# Substitutions in a minibinder against a Theionarchaea MPN domain protein

The target is an MPN domain-containing protein from unclassified Theionarchaea.

Target sequence: MFLNQEQFRVILLDSKKRLIRTCIVSIGSLNAATVHPRDVYRPAITYGAASLILVHNHPSGDPTPSDQDILLAQQLYMCGSILDITVSDHAIIGTEGFVCLKEQELI

Starting binder: DKEEAERFLERTKRIYIRVKEFKEIFQEIASSSGSSSSFKYVSIFISNLADLIELLEELIQEEIKNQ

The two are predicted to dock like this:
């Protein structure tokens, strides 16, 4: 990823998996103190998303998830289940690759 | 339109009640399990549900004001 700071984004999808919009939720150090479920789900609820994809980058270029990344992703995934807004995946973007947390069964 | 706004409000109120019910369930689970370290994770989740309840209250109030 080319960004010099971590950015957390939400891709909002309708019931046919078509893009509604993409929202930047946070810029800078990402953790439970800087990415809150309300910041993800306010736009999701407001724009009527049926599902969403979570995306963030590591400025280091290494897409390997930290323990904090996994905890945050799991919390957001469980919140989505209760809100009836499915988290389809959570992608961590590196320089030459990416890791998808749901595909790796970490969420 | 007015019917879309009413459907949004009705759905949002239903979800609001659902999240409150789940928060109560998880609070009971956490109380019954004591201070196990595996329930630090549940405590964080309960806090996240509380934040979502506040969000839903805000969205409901905003929608009511717009009607």

All structures and binding outcomes here come from computation, and none has been measured.

## Along the binder's second helix

The first mutant is Y41→F/I44→Q, in the binder's second helix. Binder Y41 lies against target L71 and M78 and hydrogen-bonds to target Q74, while binder I44 rests on target Q75. The pair is predicted to boost binding, and this mutant replaces the starting design as the incumbent. F41 trades the Q74 hydrogen bond for packing against target Q74 and Q75, Q44 stays on target Q75, and binder D51 gains a salt bridge to target R38. The hydroxyl appears dispensable, though either substitution could supply the gain.

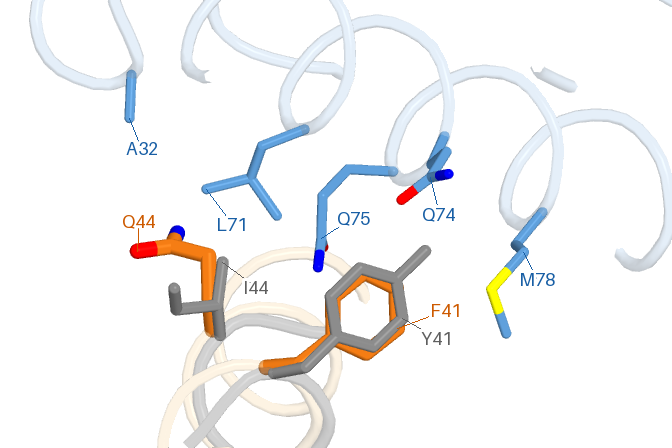
Y41→F/I44→Q beside target L71, Q74, Q75 and M78, with old side chains gray, new ones orange and target residues blue. These views use one predicted model apiece and draw its polar contacts as dashes; a bond that most other predictions lack is treated as absent in the text.

F22→N/L55→F alters a first-helix contact with target I82 and a leucine lying across target R38, Y41 and R42. Predicted affinity falls sharply. N22 still meets target I82, but F55 leaves target Y41 for I45, and binder E62 loses its salt bridge to target R42. The ring may fit the leucine's site poorly, although its effect is not isolated.

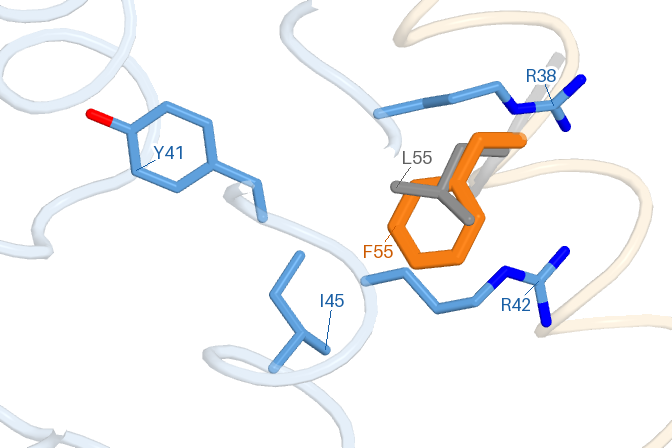
L55→F with target R38, Y41, R42 and I45.

L52→N/L55→H/E58→K/L59→Y runs down one face of the second helix. Binder L52 touches target P37, Y41, C79 and L83, with L55 alongside, while E58 pairs with target R38 and R42 and L59 covers target I45. The mutant ranks far lower and cannot be placed reliably on the target. Polar groups on a greasy patch and a lysine facing arginines are both plausible causes.

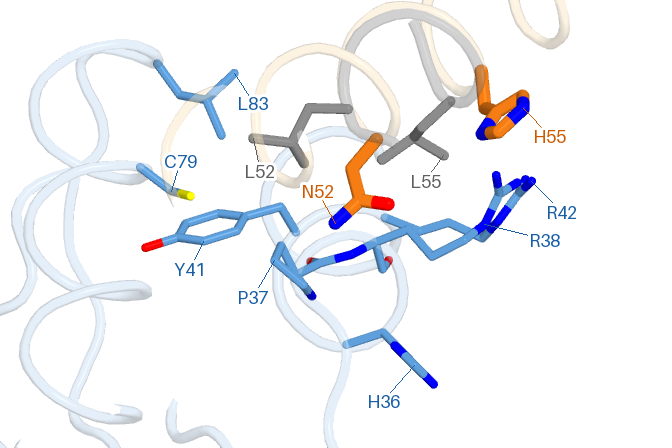
L52→N/L55→H laid onto the earlier design's pose, near target P37, R38, Y41, C79 and L83.

In V19→A/E58→S, the binder's valine touches target I82 and its glutamate bridges to target R38 and R42. The result is a predicted loss. A19 only grazes target I82, S58 makes no lasting contact, and binder D51 also loses its salt bridge. New hydrogen bonds from binder R11 and R18 to the target backbone apparently cannot offset the reduced packing and charge pairing.

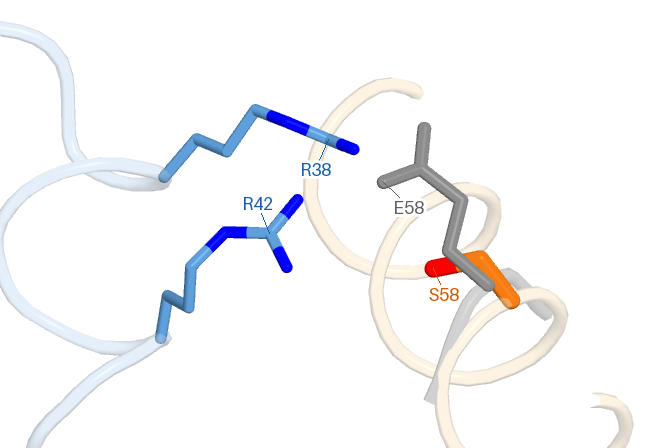
E58→S with target R38 and R42.

N48→W/E54→Q replaces an asparagine that rests on target P37 and hydrogen-bonds to target Q75, along with a glutamate that just reaches target R38. Predicted affinity decreases steeply, and no dependable binding mode emerges. Tryptophan may be too large for the space between target P37 and Q75, and losing an acid near the arginine could contribute.

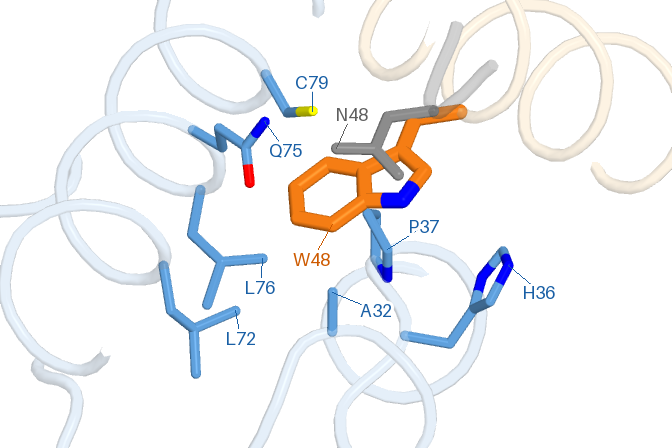
N48→W with target H36, P37, L72, Q75, L76 and C79.

## The patch around target Q75 and M78

F41→L/F45→M removes neighbouring rings from the binder. F41 covers target L71, Q74, Q75 and M78, and F45 covers target Q75, M78, C79 and I82. Predicted affinity is essentially unchanged, so the incumbent stays. L41 only brushes target L71 and Q75, while M45 keeps the ring's packing partners except target I82. Binder R11 and R18 add hydrogen bonds to the target backbone, which may balance the thinner packing and the loss of binder D51's salt bridge.

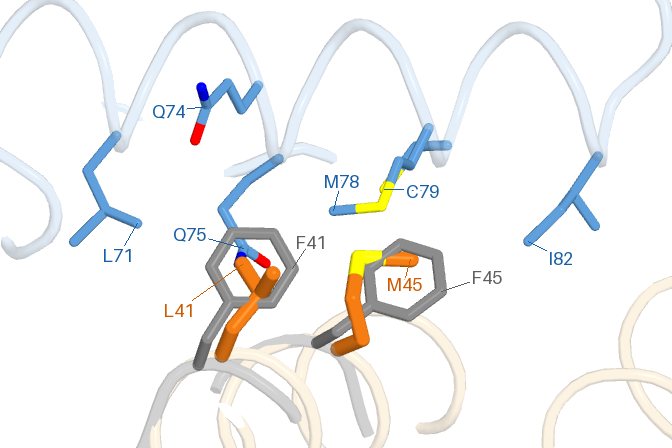
F41→L/F45→M with target L71, Q74, Q75, M78, C79 and I82.

F45→M/L56→T pairs the same methionine substitution with a change at binder L56, which lightly touches target I45 and L83. This mutant ranks higher and becomes the incumbent. M45 again lies on target Q75, M78 and C79, and T56 skims target I45. In the first helix, binder F8 gains target T46, I15 gains target I45 and R11 bonds to the backbone of target A49, though V19 leaves target I82. The smaller side chains may let that helix settle differently, but neither can take the credit alone.

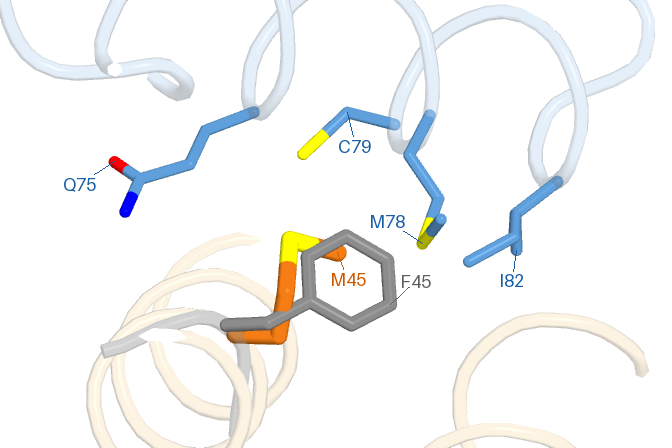
F45→M with target Q75, M78, C79 and I82.

I15→D/V19→L/F41→L/L52→I spans both binder helices. I15 contacts target I45 and L83, V19 now contacts target L83, F41 sits over target L71 and M78, and L52 meets target P37, R38, Y41 and C79. The combination is predicted to diminish binding severely, and its position on the target is uncertain. F41→L has already appeared without a net loss, so likelier causes are the charge placed on a hydrophobic surface at position 15 and the altered branching at position 52.

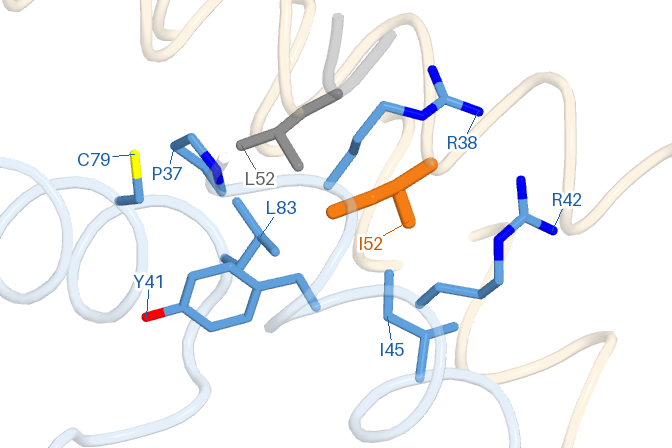
L52→I laid onto the earlier design's pose, among target P37, R38, Y41, C79 and L83.

## The edge near target R38 and I45

T12→L/E54→D changes peripheral binder residues that make only glancing contact with target I45 and R38, respectively. Predicted affinity falls. Both replacements remain marginal, but the first helix loses its recently gained contacts with target I45, T46 and A49, even as binder D51 pairs with target R38. The larger leucine may nudge that helix, though the direct contacts explain little.

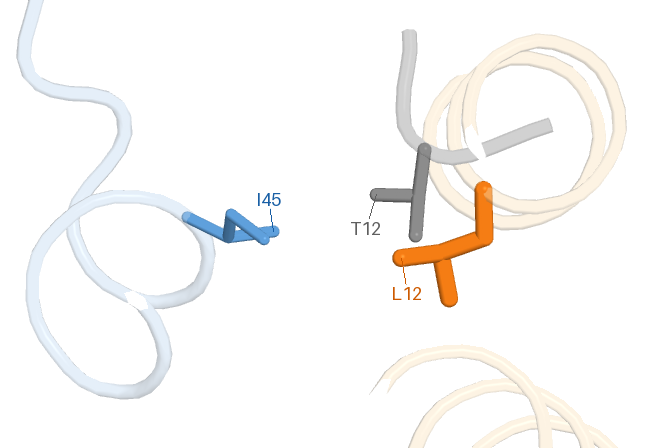
T12→L with target I45.

L55→Y/E58→W puts aromatics in place of the leucine on target R38, Y41 and R42 and the glutamate paired with those arginines. A large predicted loss follows, with no trustworthy model of the complex. The mutant gives up the glutamate's charge pairing and probably crowds the target helix.

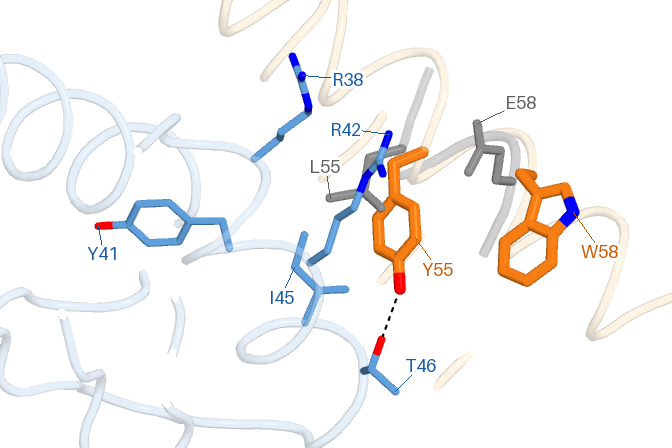
L55→Y/E58→W with target R38, Y41, R42, I45 and T46.

F8→W/E10→A/F22→S/E54→D mostly concerns the binder's first helix. F8 lies on target I45 and T46, E10 has no regular partner, F22 touches target I82, and E54 is at the fringe of target R38. Predicted affinity rises, and all four substitutions pass into the new incumbent. W8 stays on target I45 and hydrogen-bonds to the backbone of target I45 and T46, which a phenyl ring cannot do. Binder R11 adds a bond to the backbone of target D84, S22 still meets target I82, and A10 and D54 remain peripheral. The indole is an attractive explanation, but it is not tested alone. The tolerance of serine also suggests that L55→F drove the earlier loss with F22→N.

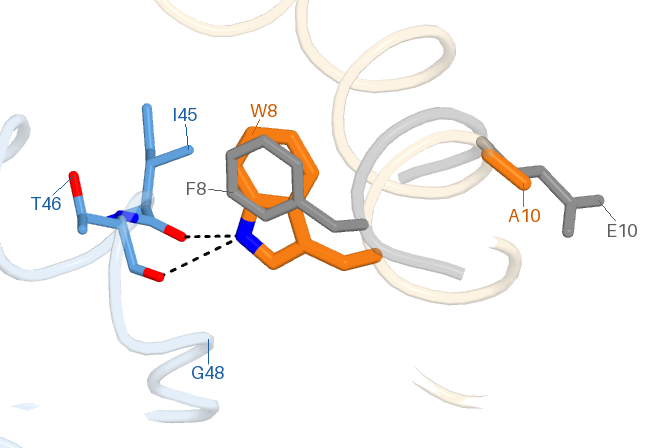
F8→W/E10→A with target I45, T46 and G48.

## The binder's leucines and their neighbours

L49→A/L59→A shortens the leucines that cover target I82 and I45, respectively. The mutant ranks much lower. A49 loses steady contact and A59 scarcely reaches target I45. The rest of the helix changes partners, with binder F41 leaving target L71 and Q74 and binder L52 exchanging target P37 for L83. Together, these leucines probably help seat the helix as well as burying hydrophobic surface.

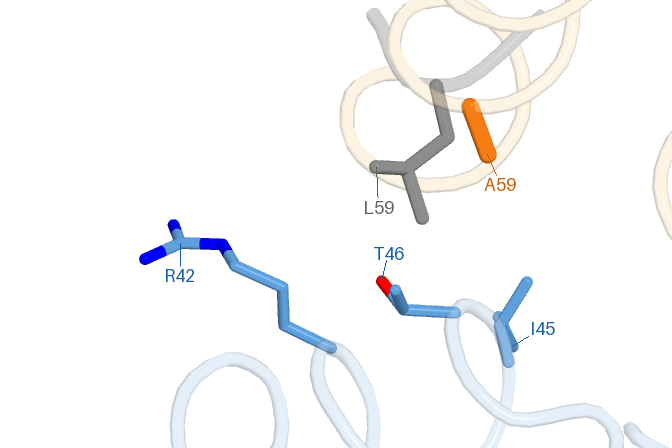
L59→A with target R42, I45 and T46.

In R18→K/F41→Q/D51→Y/L59→Y, binder R18 starts out bonded to the backbone of target S81 and I82, and F41 covers the target L71 and M78 patch. Binder D51 bonds through its own backbone to target R38, and L59 rests on target I45. Predicted affinity decreases greatly, leaving the bound arrangement unresolved. Lysine offers less hydrogen bonding than arginine, glutamine is less hydrophobic than phenylalanine, and the tyrosines add bulk, so several causes are possible.

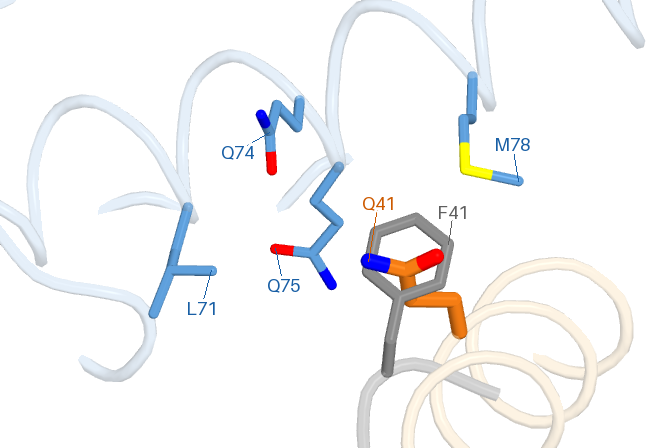
F41→Q with target L71, Q74, Q75 and M78.

R18→K/F41→K/L52→Y/D54→E changes the same arginine and phenylalanine, plus the leucine set among target P37, R38, Y41 and C79 and the aspartate at the edge of target R38. This is predicted to diminish binding drastically, and no reliable complex is obtained. Earlier incumbents carried E54, so suspicion falls more on a charge at position 41, a large ring at 52 or the loss of the arginine.

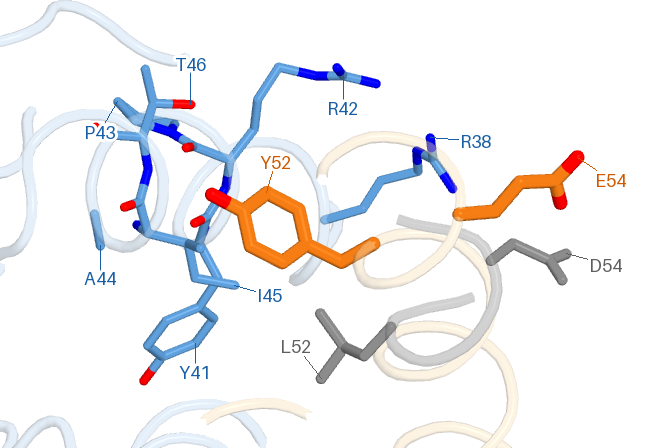
L52→Y/D54→E laid onto the earlier design's pose, near target R38, Y41, R42 and I45.

L49→K/L52→Q replaces the leucine on target I82 and the leucine between target P37, Y41 and C79. The predicted loss is large, and the binder finds no well-defined placement. Burying a charge and an amide against this largely nonpolar surface probably costs their hydration with little in return.

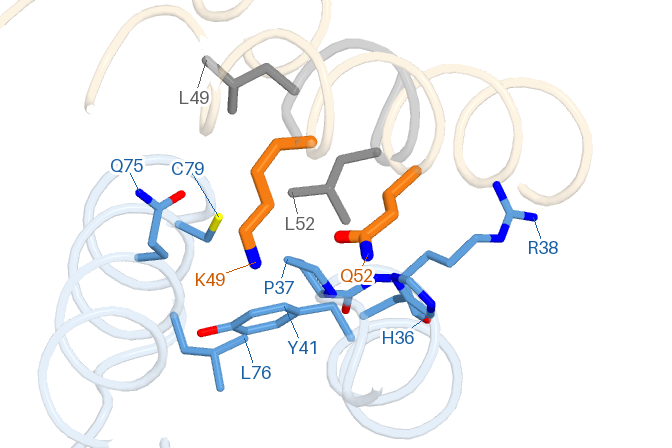
L49→K/L52→Q laid onto the earlier design's pose, near target P37, Y41, Q75, L76 and C79.

L52→V/L55→W changes the neighbouring leucines that share target R38 and Y41. The mutant ranks far below the incumbent, again without a credible bound structure. Both replacements are hydrophobic, which suggests that shape matters too: valine may leave a gap, and tryptophan may not fit.

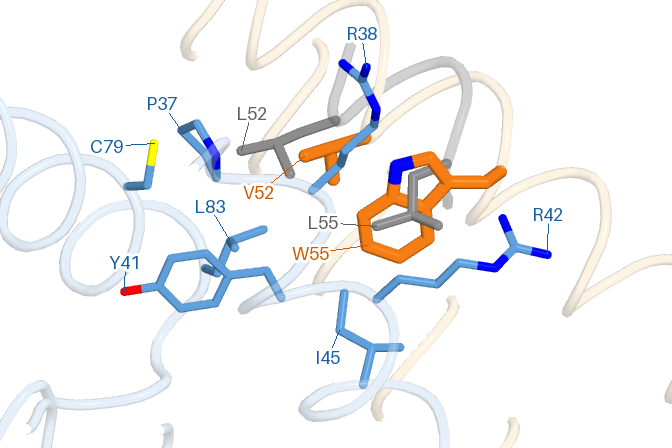
L52→V/L55→W with target P37, R38, Y41, R42, C79 and L83.

## The target loops at A49 and D84

R11→F/F26→Y alters the first-helix arginine that hydrogen-bonds to the backbone of target A49 and D84, and the phenylalanine resting on target M78. Predicted affinity falls heavily. F11 makes only faint contact with target L83, Y26 just brushes target M78 and I82, and binder W8 loses its bond to target T46. Removing a hydrogen-bond donor from the loops is a likely cause, although the tyrosine may share the cost.

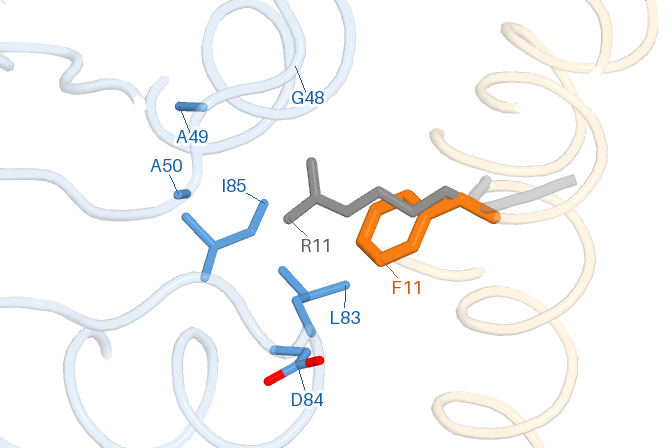
R11→F with target G48, A49, A50, L83, D84 and I85.

## The complete interface

The best design overall carries F8→W/E10→A/F22→S/Y41→F/I44→Q/F45→M/E54→D/L56→T. It ranks far higher than the starting binder, and its interface is predicted with confidence.

Final binder: DKEEAERWLARTKRIYIRVKESKEIFQEIASSSGSSSSFKFVSQMISNLADLIDLTEELIQEEIKNQ

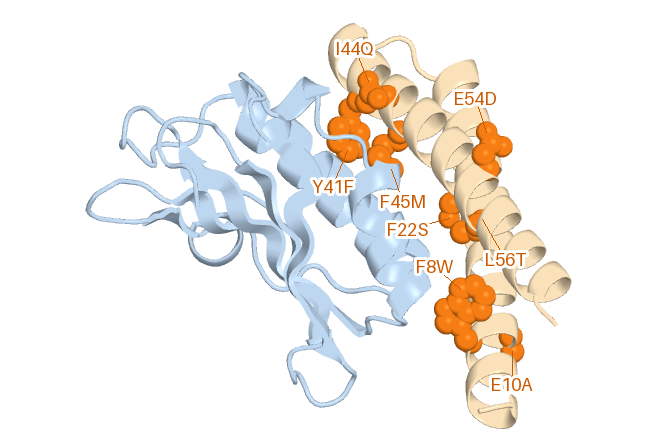
The whole final complex, with the target pale blue, the binder pale orange and side chains that differ from the start as orange spheres.

The predictions favor a hydrophobic stripe of moderate-sized side chains on the binder's second helix. Leucine suits position 49 against target I82, 52 among target P37, Y41 and C79, 55 across target R38, Y41 and R42, and 59 on target I45. Phenylalanine at 41 and methionine at 45 cover the patch around target Q75 and M78, where a leucine at 41 can be tolerated. From the first helix, I15 and V19 cover target L83, and F26 meets target M78.

Around this stripe, the favored design supplies polar partners. Binder E58 pairs with target R38 and R42, while W8, R11 and R18 donate hydrogen bonds to the target backbone at I45 and T46, A49 and D84, and S81 and I82, respectively. Binder positions 10, 22 and 54 appear more permissive.

The predictions argue against charged or polar residues at binder positions 15, 41, 49 and 52, aromatics at 48 and 55, and shortening the leucines at 49 and 59 together. They also disfavor giving up R11 or the acid at 58, and every mutant that replaces L52 or L55 ranks far lower. Because substitutions always come in groups, each single-position preference remains an inference.